Side chains at the interface of a methyltransferase minibinder

The binder covered a patch of protein-L-isoaspartate O-methyltransferase from Acidobacteriota made up of an exposed β-strand, a neighbouring helix and nearby loops. Nothing here was measured experimentally: all structures and binding effects were computational predictions.

Target sequence: MGNGRNGDAVPSPQSPGRQGTSDVNGDWRGECERMVQDQIAARGLRDARVLSAMREVPRHLFVPAALRQHAYDDGALPIGEGQTISQPYIVAAMTEAARLRQGDRVLEIGTGSGYQAAVLGRLVDQVLSIERMVGLARRAHDALQSLGLEGVHLVVADGVEALRPGLVFDAVIVTAGAPAVSDRLRARLADGGRLIIPVGPLDIQTLLLVERQGRNFTESSLGGCVFVPLIGRSGWSSPQG

Starting binder, 68 residues: MIKLKAKVKDKDGEEVDVEIEVDESGNNSEINGVTPELYDEVMKEVDKLPEDDKEKIKKVLDEYIKDD

Modelled complex:
């Protein structure tokens, strides 16, 4: 049974045999390889490019210092401002579902820690990521800059309304749960574009793949998930604690 | 790192803080406070920068912000 969670994982056991005292600063590649093997490949994700990108991104740089010993655990972690860094499996699953090509233009909505943006930046030449909270955006920018990734641009804004009106993307990845797929988001898809978005009530969502073909859109389910709420014109008006 | 920090006025005359950072290669950026409606006012501030810095910031703003 796949865990369809983004943001907050559906409870699953921690990987057997993992100890809470690993030194991720010194041996993060070993921890990262175990994460990819045990949490991602073992769950059936087979896209070699996505698996390689997951191996190359030092996830521990995207978590608060107090939580770095947990960076490679099979789950989401809090990053402040009521936000989370998504479970590694969910990041990989959303990335694979987007069916990326190197020349694709990719939009992320909800930069958060910057981890998803970093994974995308290993796969495509152009990533634009939107974050409404300036503090999160600044920390994400610092982390992304430290990796020397090319073509990753952050915009501090409430939504796609901050972008020029005619800008479209080959893939749009939304890392927060929305009540519905808005027309504003559909309008940002190029022909053949893919939108990956959690949709549903605040306590549980379905991860949807929306594909554009001309004027038509198709939707399919990628499974159940739980994300923090997307706030803005394409999401909720408030977090509704 | 190329940095611009400025205050500009929106259509209602209200001050908006603008902050733009672009690395020296132009490959990474953070854009805060800029919208299509503010583009012209922001470019007045960008135009005060050295030509190379101006061109790198303008490239990013034209790609993502400037209305047609």
């Amino acid at each position: 049974m796949g865990n369809g969670r983004n943001g907050d994982a559906v409870p699953s056991p921690q990987s057997p045999g993992r100890q809470g005292t690993s030194d991720v600063n010194g041996d993060w590649r070993g921890e990262c390889e175990r994460m990819v093997q045990d949490q991602i490949a073992a769950r059936g994700l087979r896209d070699a490019r996505v698996l390689s990108a997951m191996r190359e991104v030092p996830r521990h740089l995207f978590v608060p210092a107090a939580l770095r010993q947990h960076a490679y655990d099979d789950g989401a972690l809090p990053i402040g401002e009521g936000q989370t860094i998504s479970q590694p499996y969910i990041v990989a699953a959303m990335t694979e579902a987007a069916r990326l090509r190197q020349g694709d233009r990719v939009l992320e909505i909800g930069t958060g820690s910057g981890y998803q943006a970093a994974v995308l930046g290993r796969l495509v030449d152009q990533v634009l990521s939107i974050e409404r909270m300036v503090g999160l955006a600044r920390r994400a920018h610092d982390a992304l800059q430290s990796l020397g990734l090319e073509g990753v641009h952050l915009v501090v804004a409430d939504g796609v309304e901050a972008l020029r009106p005619g800008l479209v993307f080959d893939a749009v990845i939304v890392t927060a749960g929305a009540p519905a797929v808005s027309d504003r988001l559909r309008a940002r898809l190029a022909d053949g574009g893919r939108l990956i978005i959690p949709v549903g009530p605040l306590d549980i969502q379905t991860l949807l793949l929306v594909e554009r073909q001309g004027r038509n859109f198709t939707e399919s389910s990628l499974g159940g998930c739980v994300f923090v709420p997307l706030i803005g014109r394409s999401g909720w008006s408030s977090p509704q604690g | 790192m190329i940095k611009l920090k400025a205050k500009v006025k929106d259509k209602d005359g209200e001050e908006v803080d603008v902050e733009i950072e672009v690395d020296e290669s132009g490959n990474n950026s953070e854009i805060n406070g800029v919208t299509p409606e503010l583009y012209d006012e922001v470019m007045k501030e960008v135009d005060k920068l050295p030509e190379d810095d101006k061109e790198k910031i303008k490239k990013v703003l034209d790609e993502y912000i400037k209305d047609d």

The binder's third strand paired with the target strand through backbone hydrogen bonds to L154 and V156, while its second helix lay against target R105, L128 and R164. Each mutant was compared with the parent sequence, meaning the best design up to that point. Below, mutated positions belong to the binder and their contact partners to the target.

E30→D shortened a third-strand glutamate that packed against R138, H141 and V156 and formed a salt bridge with R138. Carrying it, the design was probably a weaker binder than the parent. Aspartate kept only the H141 contact, apparently too short to reach the rest.

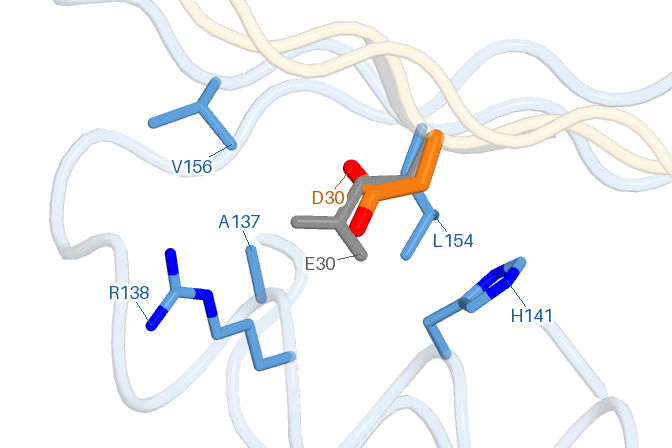
E30→D near target R138, H141 and V156, with the old side chain gray, the new one orange and target residues blue. Only one of the repeated predictions is pictured each time, with dashes for its possible hydrogen bonds; the text follows the consensus of the predictions, so the two can differ.

K66→E reversed the charge of a loop residue that only grazed R164. The mutant formed a predicted interaction weaker than the parent's. Glutamate stayed just as marginal, and although binder P36 gained contact with L163, the contacts did not explain the loss.

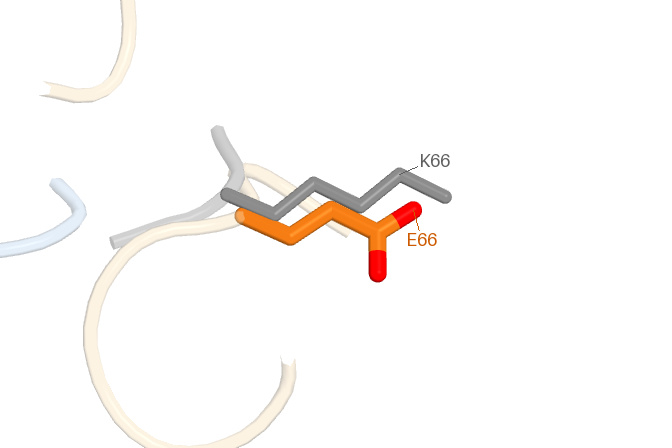
K66→E, with no target residue close enough to draw.

G26→L added a side chain to a loop glycine that scarcely contacted H153. The predicted consequence was greatly weakened binding. No reliable bound arrangement emerged. Glycine permits backbone angles that other residues disfavor, and this loop may have needed them.

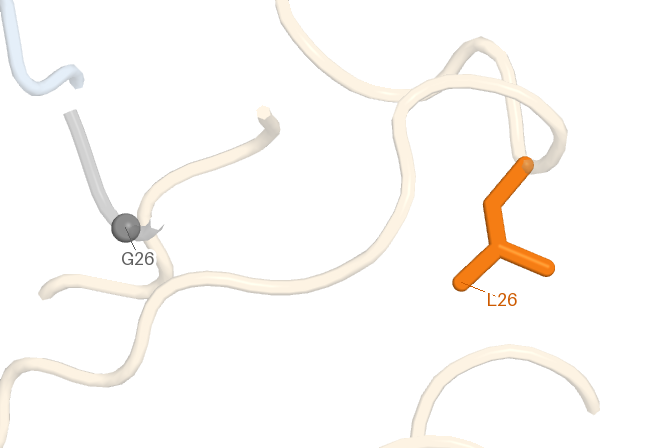
G26→L overlaid on the parent's pose, with no target residue close enough to draw.

N28→R replaced a third-strand asparagine that hydrogen-bonded to the backbone of L149 and V152. With it, the design probably bound about as well as the parent. Arginine kept the L149 bond and lay against L144 and Q145, perhaps offsetting the lost V152 bond.

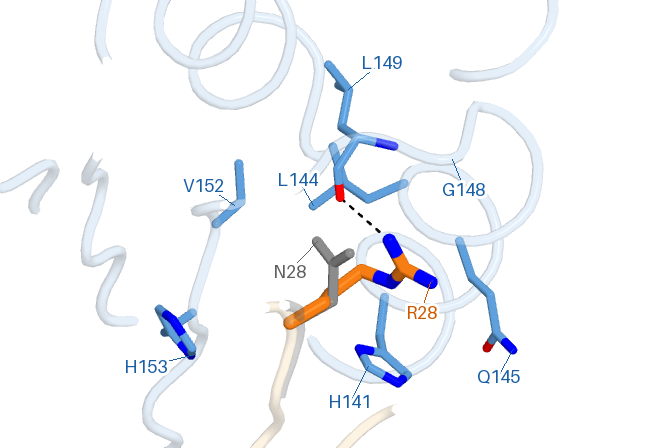
N28→R beside target L144, Q145, L149 and V152.

S29→F enlarged a strand serine that hydrogen-bonded to H153 and paired with the backbone of L154. The modelled interaction was far weaker than the parent's. The ring packed against L128 and H153, but its position no longer hydrogen-bonded to H153. Binder N27 also lost its backbone pairing with V152, and binder I31 its packing on V155, suggesting that bulk disturbed the paired strands.

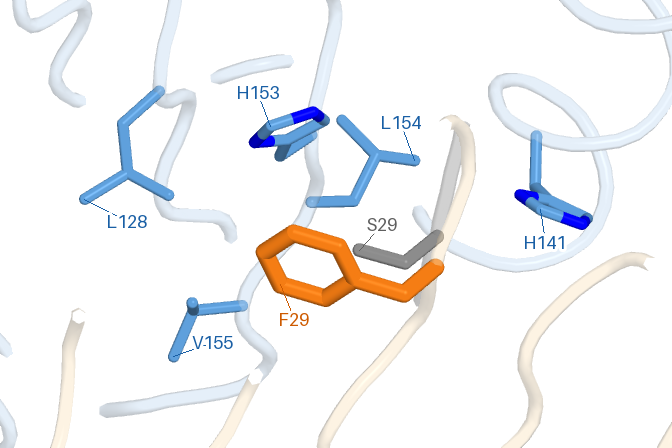
S29→F among target L128, H153 and L154.

Y64→V exchanged a second-helix tyrosine that rested on L128 and H153 and made a backbone hydrogen bond to R164. The expected consequence was weakened binding. Valine retained L128 and the backbone bond but lost H153, probably because it covered less surface than the ring.

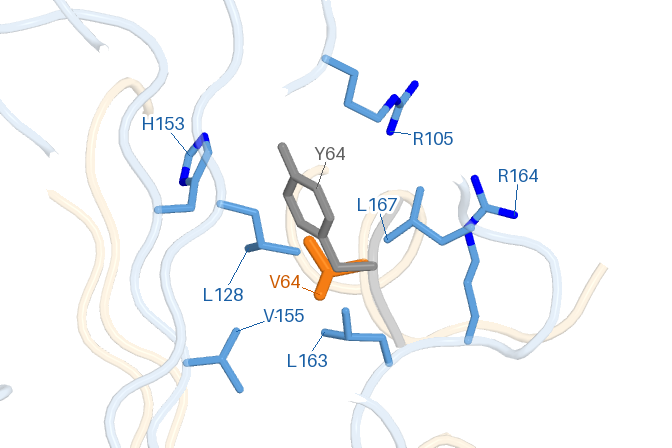
Y64→V near target L128, H153 and R164.

S29→N put a polar amide in place of the serine bonded to H153 and L154. This mutant was probably a much weaker binder than the parent. Both bonds survived and asparagine packed against H153, yet binder N28 lost its bond to V152 and binder E30 its packing on R138. Since phenylalanine had also fared badly, limited room seemed the likeliest explanation.

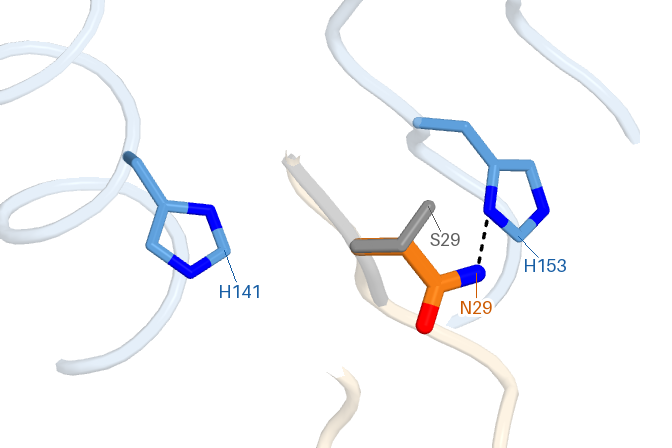
S29→N beside target H141 and H153.

K66→Q neutralized the lysine at the fringe of R164. The computed interaction was weaker than the parent's. Glutamine likewise hardly reached R164. Both replacements removed a positive charge, which may have mattered within the binder, but the interface offered no explanation.

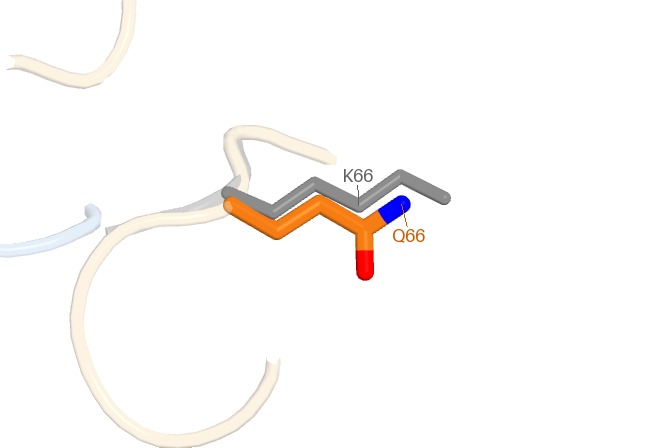
K66→Q, with no target residue near enough to be shown.

I31→V trimmed a strand residue that packed against V155 and paired with the backbone of L154 and V156. The predicted consequence was essentially preserved binding. The V155 packing disappeared, as did binder M1's contact with Q145, but the backbone bonds remained. Valine suits β-strands, and the pairing probably mattered more than the missing carbon.

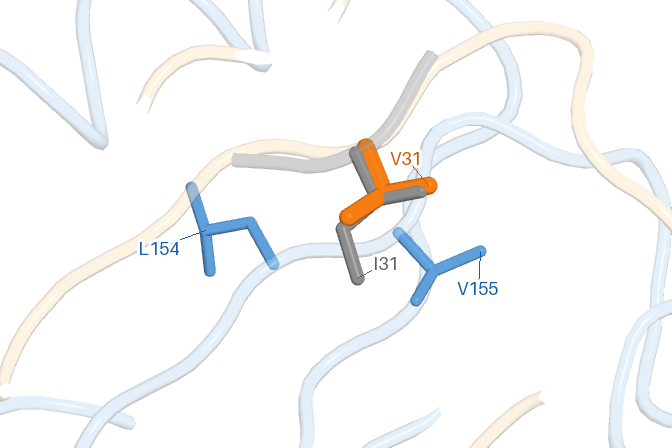
I31→V next to target L154 and V155.

D68→F made the C-terminal aspartate, which only brushed R164, aromatic. Carrying it, the design was probably a far weaker binder than the parent. It could not be placed on the target with confidence, so no contacts could explain the result, though a hydrophobic ring may have suited this charged edge poorly.

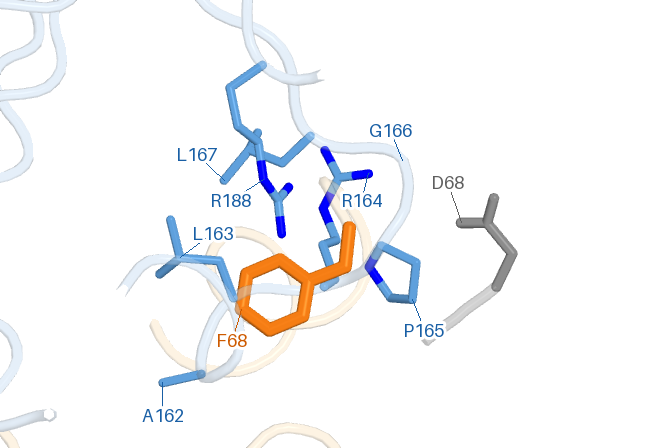
D68→F overlaid on the parent's pose, near target R164, P165 and R188.

G26→A added just a methyl group to the loop glycine at the margin of H153. The predicted interaction was far weaker than the parent's. As with leucine, no dependable pose was found. That so small a side chain sufficed supported the inference that the loop needed glycine's backbone freedom.

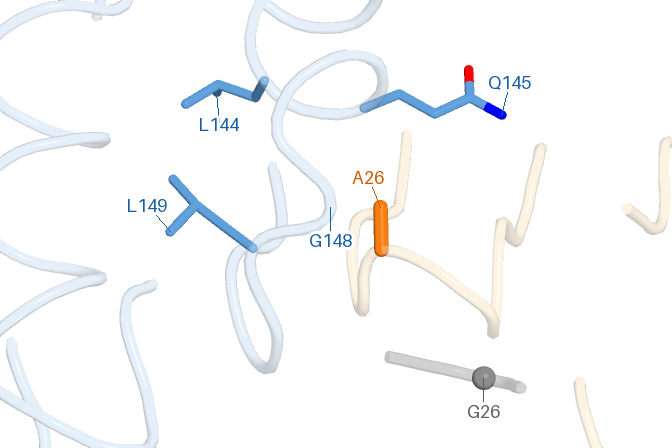
G26→A overlaid on the parent's pose, near target L144, Q145, G148 and L149.

D67→W placed a large ring where a loop aspartate rested against P165. The computed consequence was weakened binding. Tryptophan found no partner beyond P165, so it may have given up a charge only to leave hydrophobic surface exposed.

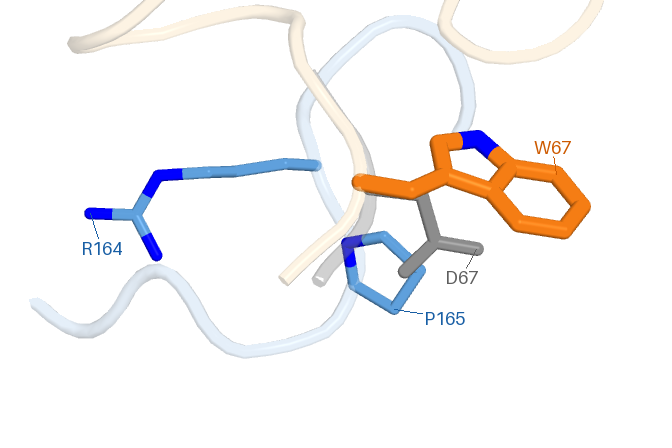
D67→W beside target R164 and P165.

Y64→W enlarged the helix ring that sat on L128 and H153. With it, the design was probably a stronger binder than the parent. Tryptophan kept those contacts and the R164 backbone bond while also reaching R105, L167 and F169. Elsewhere, binder N27 gained a bond to H153, binder E30 packed against L154, and binder P36 against P165. Taken with the valine result, this suggested a largely hydrophobic patch that rewarded fuller coverage. The mutant became the parent sequence.

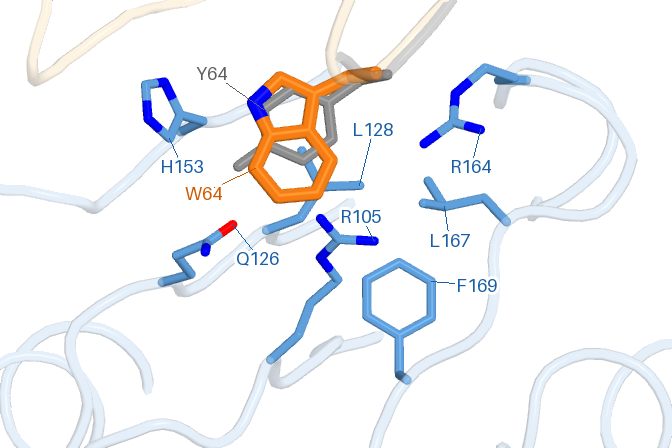
Y64→W among target R105, L128, H153, L167 and F169.

N28→Q lengthened the asparagine, which in this parent bonded to the backbone of L149 and G151. The modelled interaction roughly matched the parent's. Glutamine bonded to the backbone of L144 and L149 and packed against L149, while binder N27 and S29 lost bonds to H153 and V152, respectively. Like arginine, it seemed to trade one set of contacts for a comparable one.

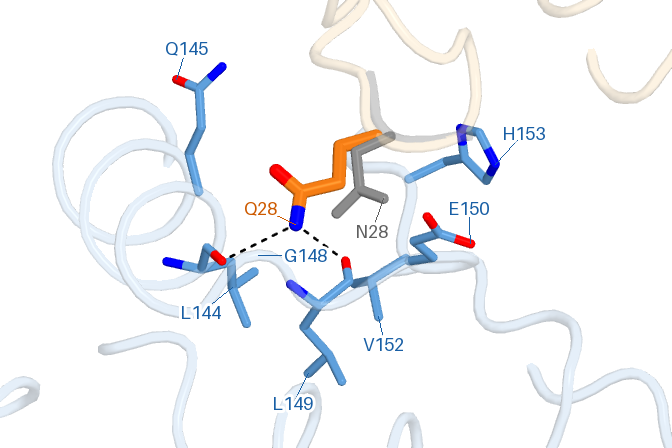
N28→Q near target L144, L149 and V152.

E30→L removed the charge from a glutamate that now packed against R138, H141 and L154 and still formed the R138 salt bridge. The predicted consequence was strengthened binding. Leucine packed against H141 and L154, and binder E21 regained the salt bridge to R138 that it had made in the starting design. Aspartate had also given up the bridge at position 30, so the difference plausibly lay in leucine's nonpolar packing, with a neighbour serving the arginine. This mutation joined W64 in the parent sequence.

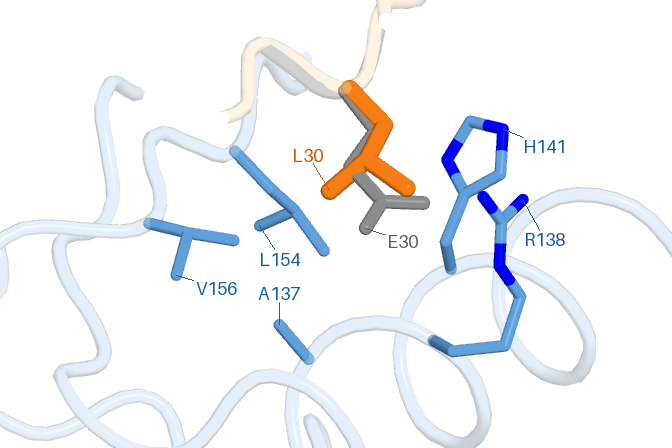
E30→L near target R138, H141 and L154.

D67→E extended the acidic loop residue lying on P165. The design was probably no different a binder from the parent. Glutamate kept the contact and, unlike tryptophan, the charge, which may explain why it was tolerated.

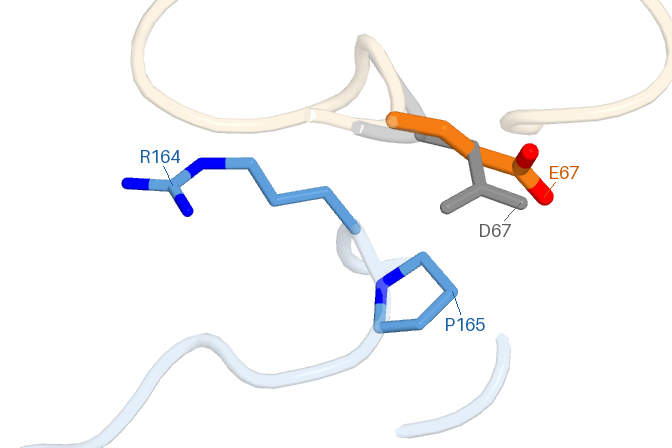
D67→E alongside target R164 and P165.

D68→Q neutralized the terminal aspartate, which in this parent formed a salt bridge with R164. The predicted interaction was about equal to the parent's. Glutamine only skimmed R164, suggesting that the bridge contributed little and that a polar residue sufficed where phenylalanine had not.

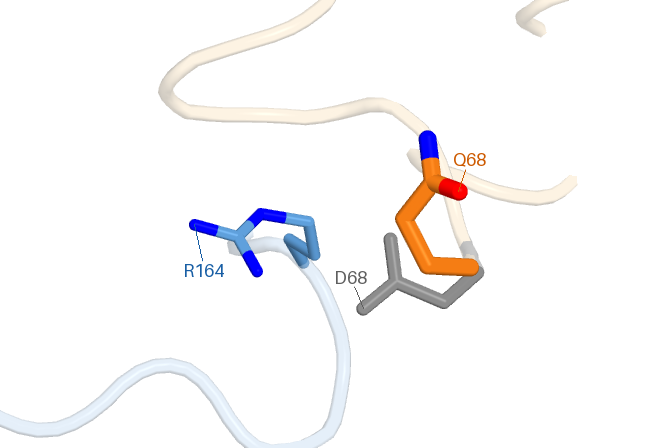
D68→Q next to target R164.

The best design overall carried Y64→W and E30→L. It was predicted to bind far better than the starting design, with a confidently modelled interface.

Best sequence: MIKLKAKVKDKDGEEVDVEIEVDESGNNSLINGVTPELYDEVMKEVDKLPEDDKEKIKKVLDEWIKDD

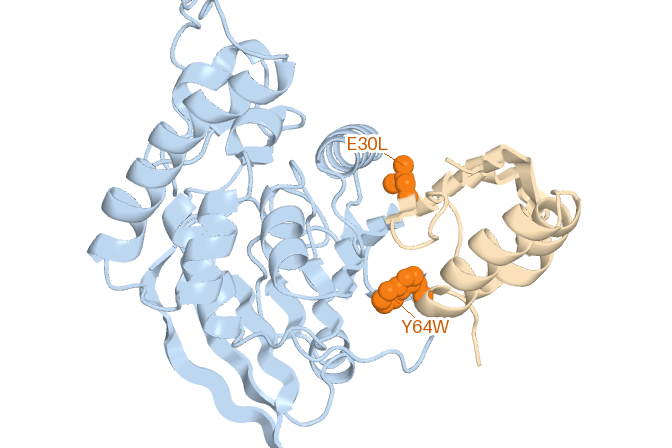
The whole final complex, with the target pale blue, the binder pale orange and side chains that differ from the start as orange spheres.

For this target, the predictions favored a binder strand paired along target V152 to V156, flanked by well-fitted nonpolar side chains. Binder position 64 did best with tryptophan, spanning target L128, H153, L167 and F169, and position 30 with leucine against target H141 and L154. Binder E19 and E21 paired with target R138, and binder E63 with target R105, although these acids were never varied. Within the binder, the predictions also favored glycine at 26, a small serine at 29 and, for unclear reasons, lysine at 66. Position 28 accepted longer polar side chains, 31 either isoleucine or valine, 67 either acid, and 68 aspartate or glutamine. They disfavored a side chain at 26, added bulk at 29, aspartate at 30, a small residue at 64 and aromatic rings at 67 or 68.